# Side-chain swaps in a minibinder against a bacterial dehydratase

The target was a bacterial dehydratase, or possibly one domain of it.

Target sequence: MAKYWEDYQVGEKFTTPGRTISEGMINIIVGLAGFTLPIFWNEEEAKKTSFGTRIAPGRLTLLIMGGLEEQSGFWDEETMVALVGINKVRITSPLRAGDTIRVHGEVTEKRETRNPERGIIVHHSICKNQKEETVAETETAHLVKRKAGNG

Its binding site consisted largely of loops, bordered by helices and strands, and mixed nonpolar side chains with charged ones. The binder was a helical miniprotein of 89 residues.

Starting binder sequence: MSDEELEESGKRIIKDFLGLFEVAVKRQGKDTEEMKKALRELVDYLEDEVEKAIEKGESFEDLQKKLEEAIDAFGEKYFGYPLNAIYSQ

Predicted complex (target, then binder):
Amino acid sequence: MAKYWEDYQVGEKFTTPGRTISEGMINIIVGLAGFTLPIFWNEEEAKKTSFGTRIAPGRLTLLIMGGLEEQSGFWDEETMVALVGINKVRITSPLRAGDTIRVHGEVTEKRETRNPERGIIVHHSICKNQKEETVAETETAHLVKRKAGNG
Amino acid sequence: MSDEELEESGKRIIKDFLGLFEVAVKRQGKDTEEMKKALRELVDYLEDEVEKAIEKGESFEDLQKKLEEAIDAFGEKYFGYPLNAIYSQ
């Protein structure tokens, strides 16, 4: 049964599967995006820093969070219309190859829109690693189809 | 979280802060005596808060937030931005 805007509840929580970050993932996003800080791509330079090794760019964390949220089953493919915003982004801890991350989400707000066929669901996401350290937080908004407002 | 796990996690936060500081200094090419003194004082503060958290049984979530706030305030004062912003590149 499809999950419409009306079926989401403020306070509703979800937890995603875990995803292990590989060196390959870091290399791909660095090459794809053209990141220039040596701590992202140069192991010899990164070893000299207090980080001790290369770390992932924070945008890799955001990318993987999006995929994990999709894997959670929280969004219904038939009723999810669009991502409309990723807001209040904080990246608070680095990821290294071998780290596993998981997202914990909670619906914080439901908003009607001018189009009665659609509404907005806002959720807060906390990304944690295998040691329960928070590595990122976001506030994300999705446009979702309505059932009761449009027939 | 055990006392040992809390201490290990706190030490990692401090180590990661030093990494951020090193990146920030390298970008701006300056490291004043005032900033070096402030760095030593911050590290002492961070280490003390980890010890207090272990003694008082504070949650890691509360400890992490407290340390991050101090680190970001340091970044704002000496570099003009919260140091965690370096991760967002």
């Amino acid at each position: 049964m499809a999950k419409y805007w009306e079926d989401y509840q403020v306070g509703e929580k979800f937890t995603t599967p875990g995803r292990t970050i590989s060196e390959g993932m870091i290399n791909i996003i660095v090459g794809l995006a053209g990141f220039t800080l040596p701590i992202f791509w140069n192991e010899e330079e990164a070893k000299k820093t207090s980080f001790g090794t290369r770390i992932a760019p924070g945008r890799l964390t955001l990318l993987i969070m999006g995929g994990l949220e999709e894997q959670s089953g929280f969004w219904d493919e038939e009723t999810m219309v669009a991502l409309v915003g990723i807001n209040k982004v904080r990246i608070t801890s680095p990821l290294r190859a071998g780290d596993t991350i998981r997202v914990h989400g909670e619906v914080t707000e439901k908003r009607e829109t001018r189009n009665p066929e659609r509404g907005i669901i806002v959720h807060h996401s906390i990304c944690k690693n295998q040691k329960e350290e928070t590595v990122a937080e976001t506030e994300t908004a999705h446009l979702v189809k309505r059932k009761a407002g449009n027939g | 979280m055990s006392d040992e796990e809390l201490e290990e996690s706190g030490k990692r936060i401090i180590k990661d802060f030093l990494g951020l500081f090193e990146v920030a200094v390298k970008r701006q090419g300056k490291d004043t005596e005032e900033m070096k003194k402030a760095l030593r004082e911050l590290v002492d503060y961070l280490e003390d808060e980890v010890e207090k958290a272990i003694e008082k049984g504070e949650s890691f979530e509360d400890l992490q937030k407290k340390l991050e706030e101090a680190i970001d305030a340091f970044g704002e004062k000496y570099f003009g931005y919260p140091l965690n912003a370096i991760y967002s590149q």

Nothing here was measured: the structures were predicted, and each effect came from comparing the computed interfaces. Every step altered the best design so far, called the parent. Swapped residues always belong to the binder, and the partners they touch belong to the target.

## Step 1: tryptophan in place of Asp16, serine in place of Tyr87

Asp16, in helix 1, lay against the target's Pro94 and formed a salt bridge with Arg96. Tyr87, in helix 4, nestled among Phe51, Ile55 and the stretch from Ile91 to Pro94, with a backbone hydrogen bond to Gly58.

The variant's predicted affinity for the target decreased, and it could not be placed reliably. Serine probably left the ring's pocket empty, though bulky tryptophan may also have contributed.

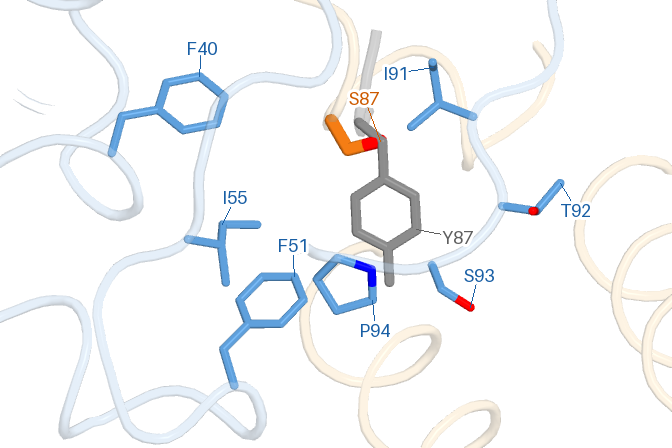
Serine in place of Tyr87 near the target's Phe51, Ile55 and Ile91 to Pro94, with the old side chain gray, the new one orange and target residues blue. Each close-up shows one of several predicted models, with close polar atoms joined by dashes; the discussion ignores those that don't recur across predictions.

## Step 2: asparagine in place of Asp16

This swap exchanged the carboxylate facing the target's Pro94 and Arg96 for a neutral amide of similar size.

With the parent as reference, predicted affinity increased, and Asn16 was carried forward. It stayed against Pro94 and hydrogen-bonded to Arg96. Elsewhere, the binder's Gln64 gained a hydrogen bond to Ser93, while its Glu8 lost a salt bridge with Lys131. An amide may suit this spot because it costs less than a charge to shield from water.

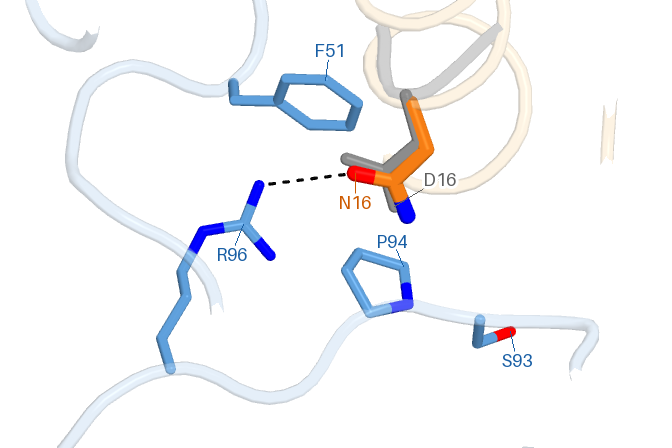
Asparagine in place of Asp16, with the target's Phe51, Ser93, Pro94 and Arg96.

## Step 3: lysine in place of Glu22, serine in place of Glu68

Glu22, in helix 1, rested on the target's Thr49 and Ser50 and hydrogen-bonded to Ser50's side chain and backbone. Glu68, in helix 3, paired with Arg90 and leaned on Thr92.

Modelled binding deteriorated, leaving no trustworthy arrangement of the complex. Lysine cannot accept hydrogen bonds as glutamate does, a plausible cause, although neither swap was tested alone.

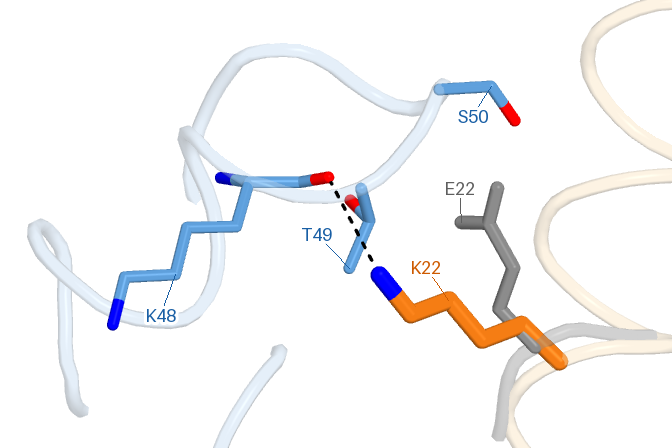
Lysine in place of Glu22, beside the target's Lys48, Thr49 and Ser50.

## Step 4: serine in place of Asn16, tryptophan in place of Gln64

Asn16 touched the target's Pro94 and Arg96. Gln64, in helix 3, lay along Thr134 and hydrogen-bonded to its backbone and to Ser93.

The pair was predicted to be a large setback, and the binder's position became uncertain. Serine may have been too short to reach Arg96, and tryptophan too bulky to reproduce glutamine's bonds.

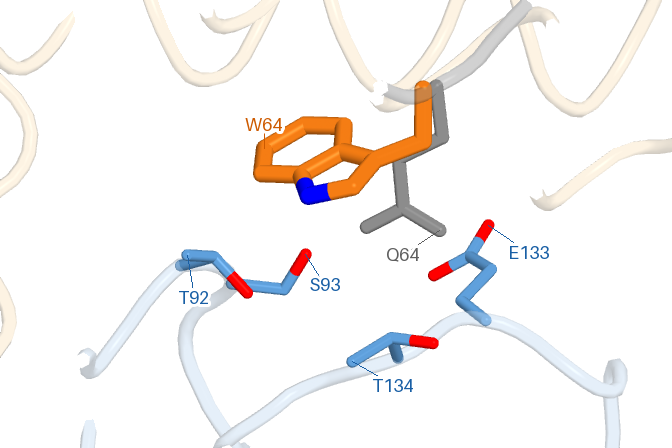
Tryptophan in place of Gln64, overlaid on the parent's pose, with the target's Thr92, Ser93, Glu133 and Thr134.

## Step 5: phenylalanine in place of Asn16, asparagine in place of Gly19

Asn16 met the target's Pro94 and Arg96, while Gly19, a helical turn away, only grazed Ser50 and Phe51.

Carrying both swaps, the binder was predicted to bind far worse than the parent and had no dependable placement. Phenylalanine offered no amide for Arg96, and a side chain at position 19 may have crowded the target's loop.

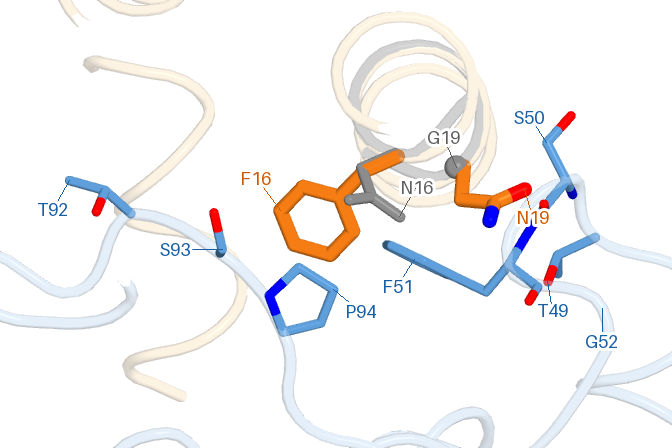
Phenylalanine in place of Asn16 and asparagine in place of Gly19, overlaid on the parent's pose, near the target's Thr49 to Gly52 and Thr92 to Pro94.

## Step 6: leucine in place of both Gly19 and Glu68

Gly19 skimmed the target's Ser50 and Phe51, and Glu68 engaged Arg90 and Thr92.

The variant's computed affinity fell sharply, with no convincing bound structure. Crowding at position 19 was again a candidate, but this step could not separate it from the lost charge at 68.

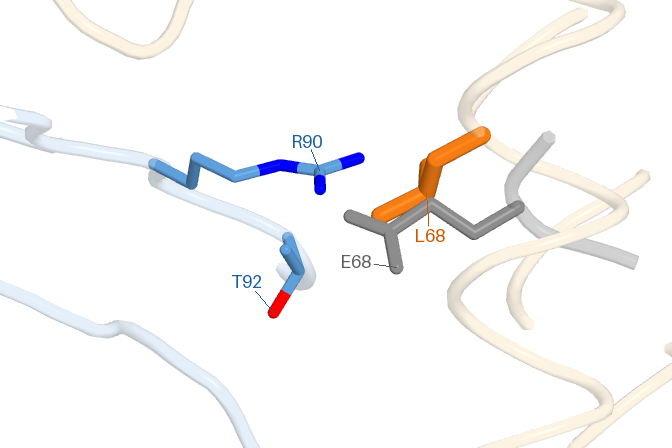
Leucine in place of Glu68, with the target's Arg90 and Thr92.

## Step 7: aspartate in place of Glu61, methionine in place of Gln89

Glu61, in helix 3, had no lasting partner. Gln89, the binder's last residue, brushed the target's Phe35, Leu37, Phe40 and Pro57.

Predicted affinity rose relative to the parent, and both swaps were kept. Asp61 formed a salt bridge with Lys128, and Met89 settled on Leu37, where a nonpolar side chain plausibly suited the greasy surroundings. Either could have supplied the gain, which came despite the binder's Asn16 losing its bond to Arg96 and its Val23 leaving Leu37.

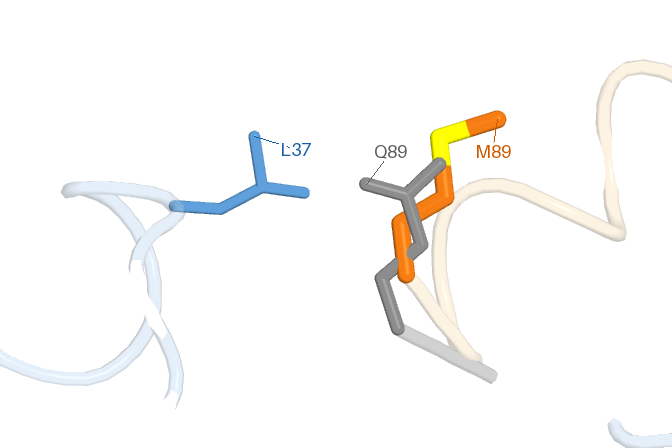
Methionine in place of Gln89, next to the target's Leu37.

## Step 8: isoleucine in place of Arg27, phenylalanine in place of Tyr87

Arg27, in helix 1, lay across the target's Leu37. Tyr87 filled the pocket between Phe51, Ile55 and Ile91 to Pro94.

Modelled binding deteriorated greatly. Ile27 had no stable contact, whereas Phe87 retained tyrosine's partners, including the backbone bond to Gly58, and the binder's Asn16 regained its bond to Arg96. Arginine's reach or tyrosine's hydroxyl may have mattered, but the contacts hardly explained so large a drop.

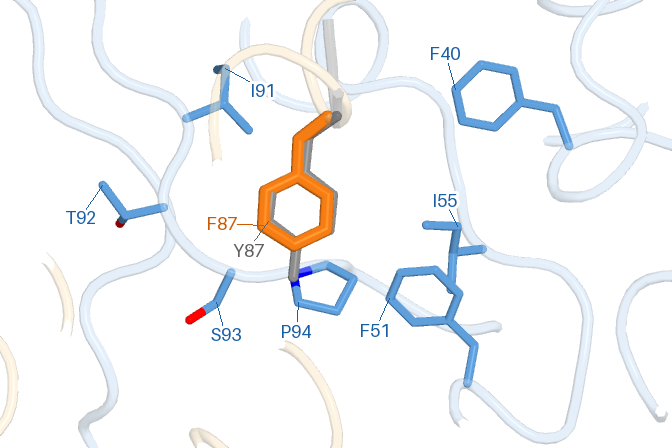
Phenylalanine in place of Tyr87, among the target's Phe40, Phe51, Ile55 and Ile91 to Pro94.

## Step 9: aspartate in place of Lys26, glycine in place of Glu68

Lys26, in helix 1, formed a salt bridge with the target's Glu45. Glu68 formed one with Arg90, and both touched and hydrogen-bonded to Thr92.

The pair was likely a wash for predicted binding, so the parent stayed. Neither new residue held on to the target, though the binder's Val23 returned to Leu37. Both salt bridges seemed dispensable, perhaps because water competes well for such charges.

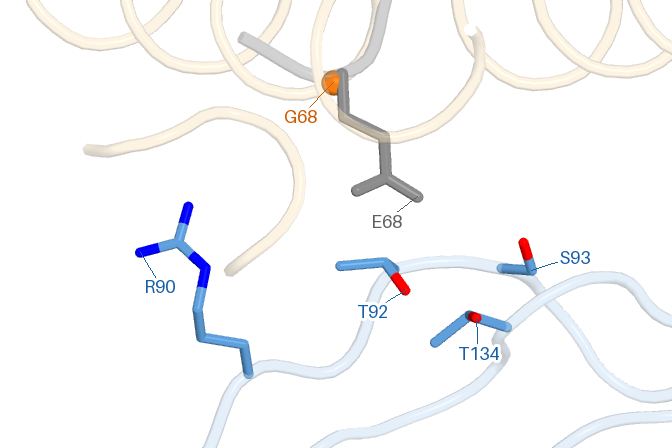
Glycine in place of Glu68, with the target's Arg90, Thr92, Ser93 and Thr134.

## Step 10: methionine in place of Leu18, histidine in place of Leu20

In helix 1, Leu18 made only glancing contact with the target's Ser50, while Leu20 pressed against Phe51.

This binder was expected to bind far worse than the parent, and its docking was unresolved. Polar histidine may have matched Phe51 poorly, although a share for methionine could not be excluded.

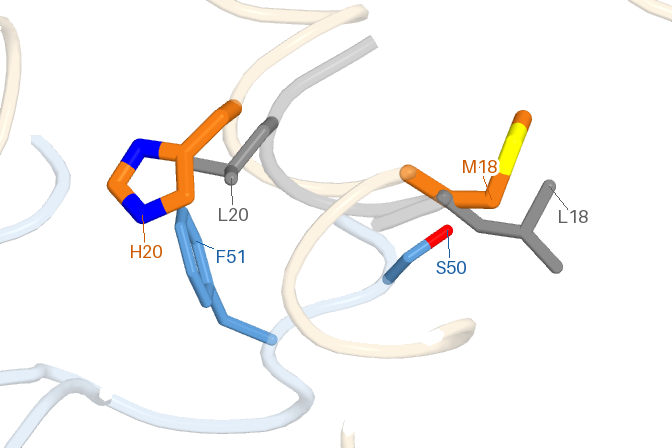
Histidine in place of Leu20 and methionine in place of Leu18, by the target's Ser50 and Phe51.

## Step 11: leucine in place of Glu68, threonine in place of Asn84

Glu68 still engaged the target's Arg90 and Thr92. Asn84, in helix 4, lightly touched Ile91 and Thr92.

The variant's predicted affinity increased, making it the parent. Leu68 rested on Thr92, Thr84 grazed Arg90 and Ile91, and the binder's Arg12 gained a contact with Glu133. Leucine may have covered Thr92's methyl group well, though the credit could not be divided. Its acceptance here pointed to position 19 as the trouble in step 6.

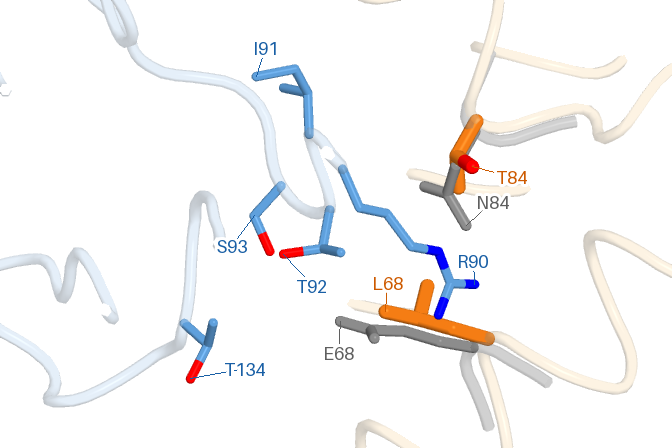
Leucine in place of Glu68 and threonine in place of Asn84, with the target's Arg90 to Ser93 and Thr134.

## Step 12: tryptophan in place of Gly19, valine in place of Thr84

Both old residues made only faint contact, Gly19 with the target's Ser50 and Phe51, and Thr84 with Arg90 and Ile91.

Computed affinity dropped steeply from the parent's, and no credible complex emerged. Valine is close to threonine in shape, so suspicion fell on tryptophan. Asparagine, leucine and tryptophan at 19 had all accompanied large losses, suggesting too little room there.

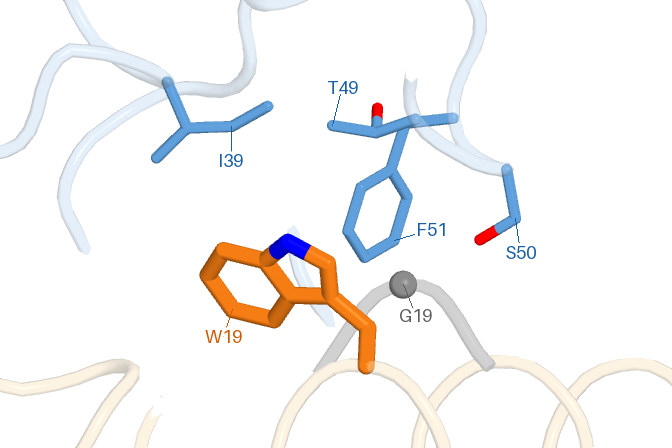
Tryptophan in place of Gly19, near the target's Ile39, Thr49, Ser50 and Phe51.

## Step 13: arginine in place of Glu7, leucine in place of Phe60

Glu7, in helix 1, had no regular partner. Phe60, in helix 3, leaned on the target's Glu133.

Modelled binding improved, and both swaps were carried forward. Leu60 touched Glu132 as well as Glu133, while the binder's Arg12 stopped resting on Glu133. Leucine perhaps fitted this strand better than a rigid ring. Arg7 found no partner, but a longer-range charge effect remained possible.

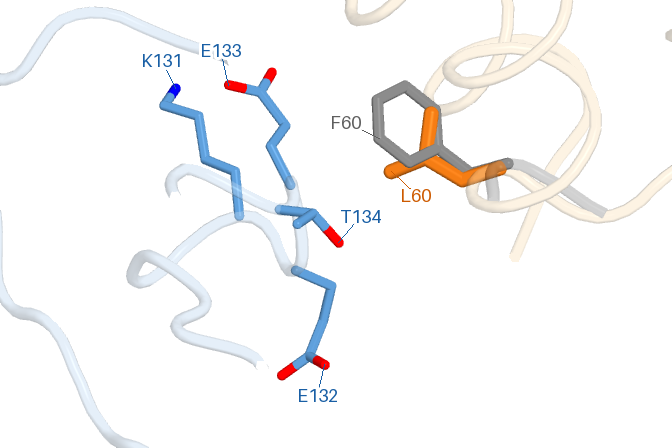
Leucine in place of Phe60, beside the target's Lys131 to Thr134.

## Step 14: lysine in place of Gly29, phenylalanine in place of Tyr81

Both residues sat in binder loops without persistent target contact.

For predicted affinity the pair made little difference, and the parent was retained. Neither replacement engaged the target, which probably explained the indifference.

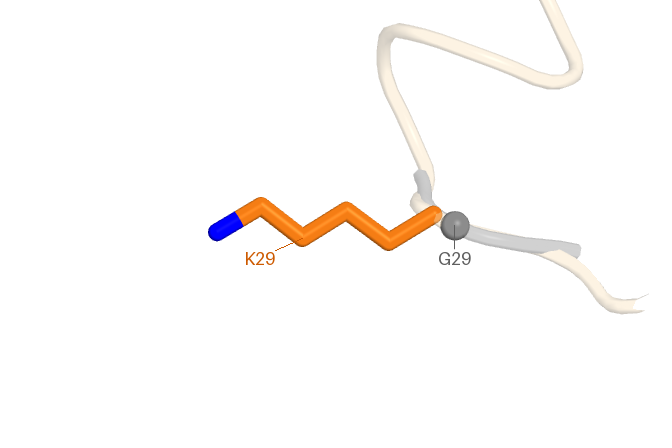
Lysine in place of Gly29, with no target residue near enough to draw.

## Step 15: leucine in place of Asp31

Asp31 lay in the loop after helix 1, clear of the target.

Carrying leucine, the binder was predicted to bind like the parent, which stayed. The new nonpolar side chain apparently had no target surface to cover.

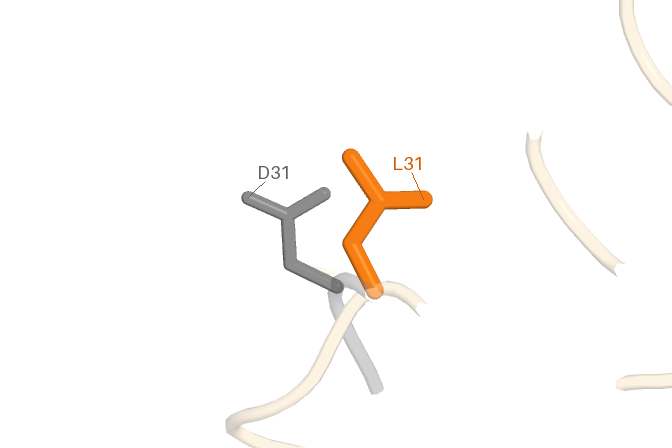
Leucine in place of Asp31, with no target residue in drawing range.

## Step 16: aspartate in place of Glu33, lysine in place of Ala70

Neither Glu33, in helix 2, nor Ala70, in helix 3, consistently touched the target.

The variant's predicted affinity was maintained, and the swaps were not kept. The shorter acid and the added positive charge both remained without partners.

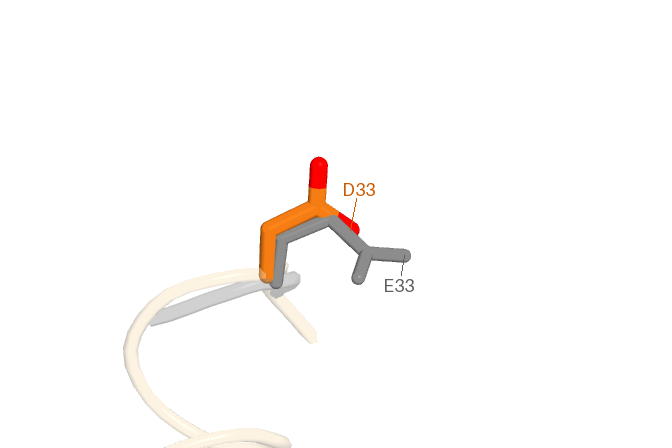
Aspartate in place of Glu33, with no target residue close enough to show.

## Step 17: valine in place of Ile54

Ile54, in helix 2, stood apart from the interface.

Computed affinity stayed about level with the parent's, and the parent remained. Valine likewise made no lasting target contact, and the fold presumably tolerated one carbon fewer.

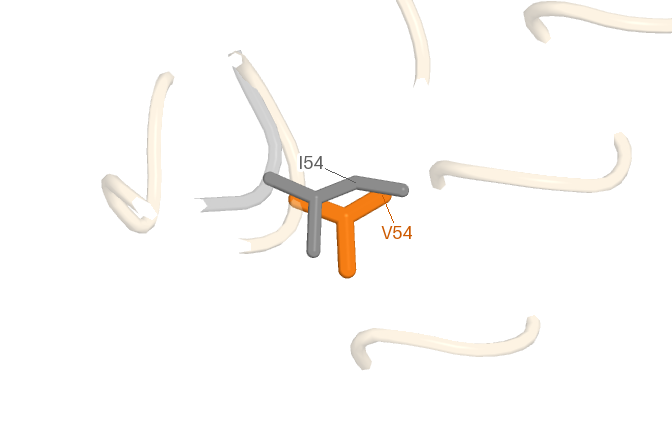
Valine in place of Ile54, with no target residue nearby to draw.

## Step 18: leucine in place of Asp61, phenylalanine in place of Tyr87

Asp61 paired with the target's Lys128, and Tyr87 occupied its pocket beside Phe51 and Ile55.

Predicted binding deteriorated. Leu61 gave up the salt bridge and only brushed Thr134, while Phe87 again preserved the ring's contacts. The lost charge pair may have been responsible, but both Phe87 variants fared poorly, so the missing hydroxyl was also suspect.

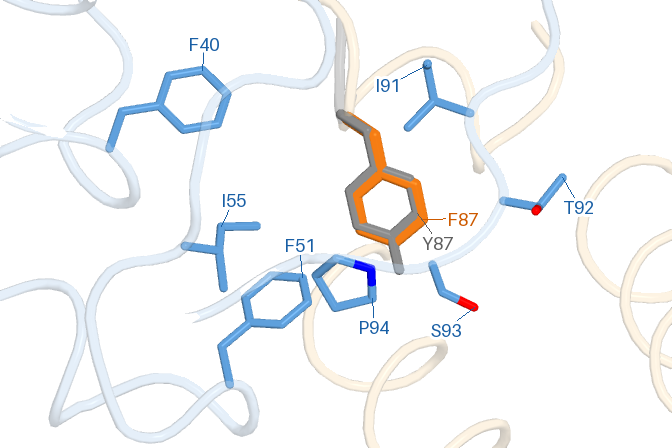
Phenylalanine in place of Tyr87, with the target's Phe40, Phe51, Ile55 and Ile91 to Pro94.

## The resulting design

The best design came from step 13 and carried Arg7, Asn16, Leu60, Asp61, Leu68, Thr84 and Met89. It was predicted to bind far better than the starting binder, with a confidently modelled interface that included the bond from its Asn16 to the target's Arg96.

Final binder sequence: MSDEELRESGKRIIKNFLGLFEVAVKRQGKDTEEMKKALRELVDYLEDEVEKAIEKGESLDDLQKKLLEAIDAFGEKYFGYPLTAIYSM

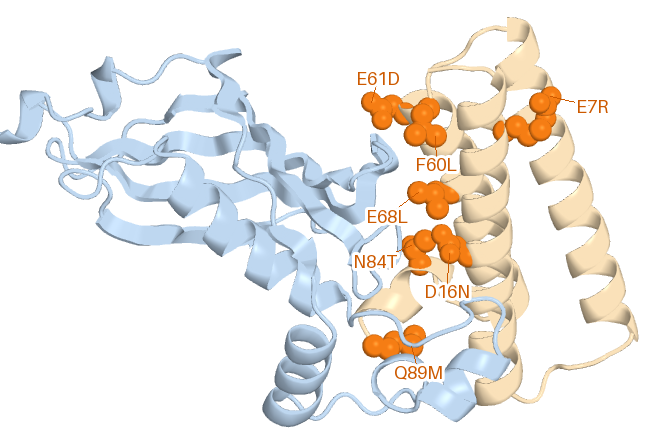
The final complex, with the target pale blue, the binder pale orange and side chains that differ from the start as orange spheres.

## What this target wants from a binder

The predictions favored tyrosine at binder position 87, filling the pocket formed by the target's Phe51, Ile55 and Ile91 to Pro94. Along helix 1, they favored asparagine at 16 by Pro94 and Arg96, glycine at 19, leucine at 20 against Phe51, and glutamate at 22 bonding to Ser50. On helix 3, they favored glutamine at 64 for Ser93 and Thr134, and aspartate at 61 for Lys128. Nonpolar side chains appeared to suit 60, 68 and 89, over the target's Glu132 and Glu133, Thr92 and Leu37 respectively. Of the gains, only Asn16 was isolated, so the other preferences rest on paired swaps.

The predictions argued against adding a side chain at 19, placing large rings at 16 or 64, putting a polar group at 20, reversing the charge at 22, or replacing Tyr87, even with phenylalanine. The salt bridges to the target's Glu45 and Arg90 looked optional, and steps confined to positions away from the interface left predicted binding about the same.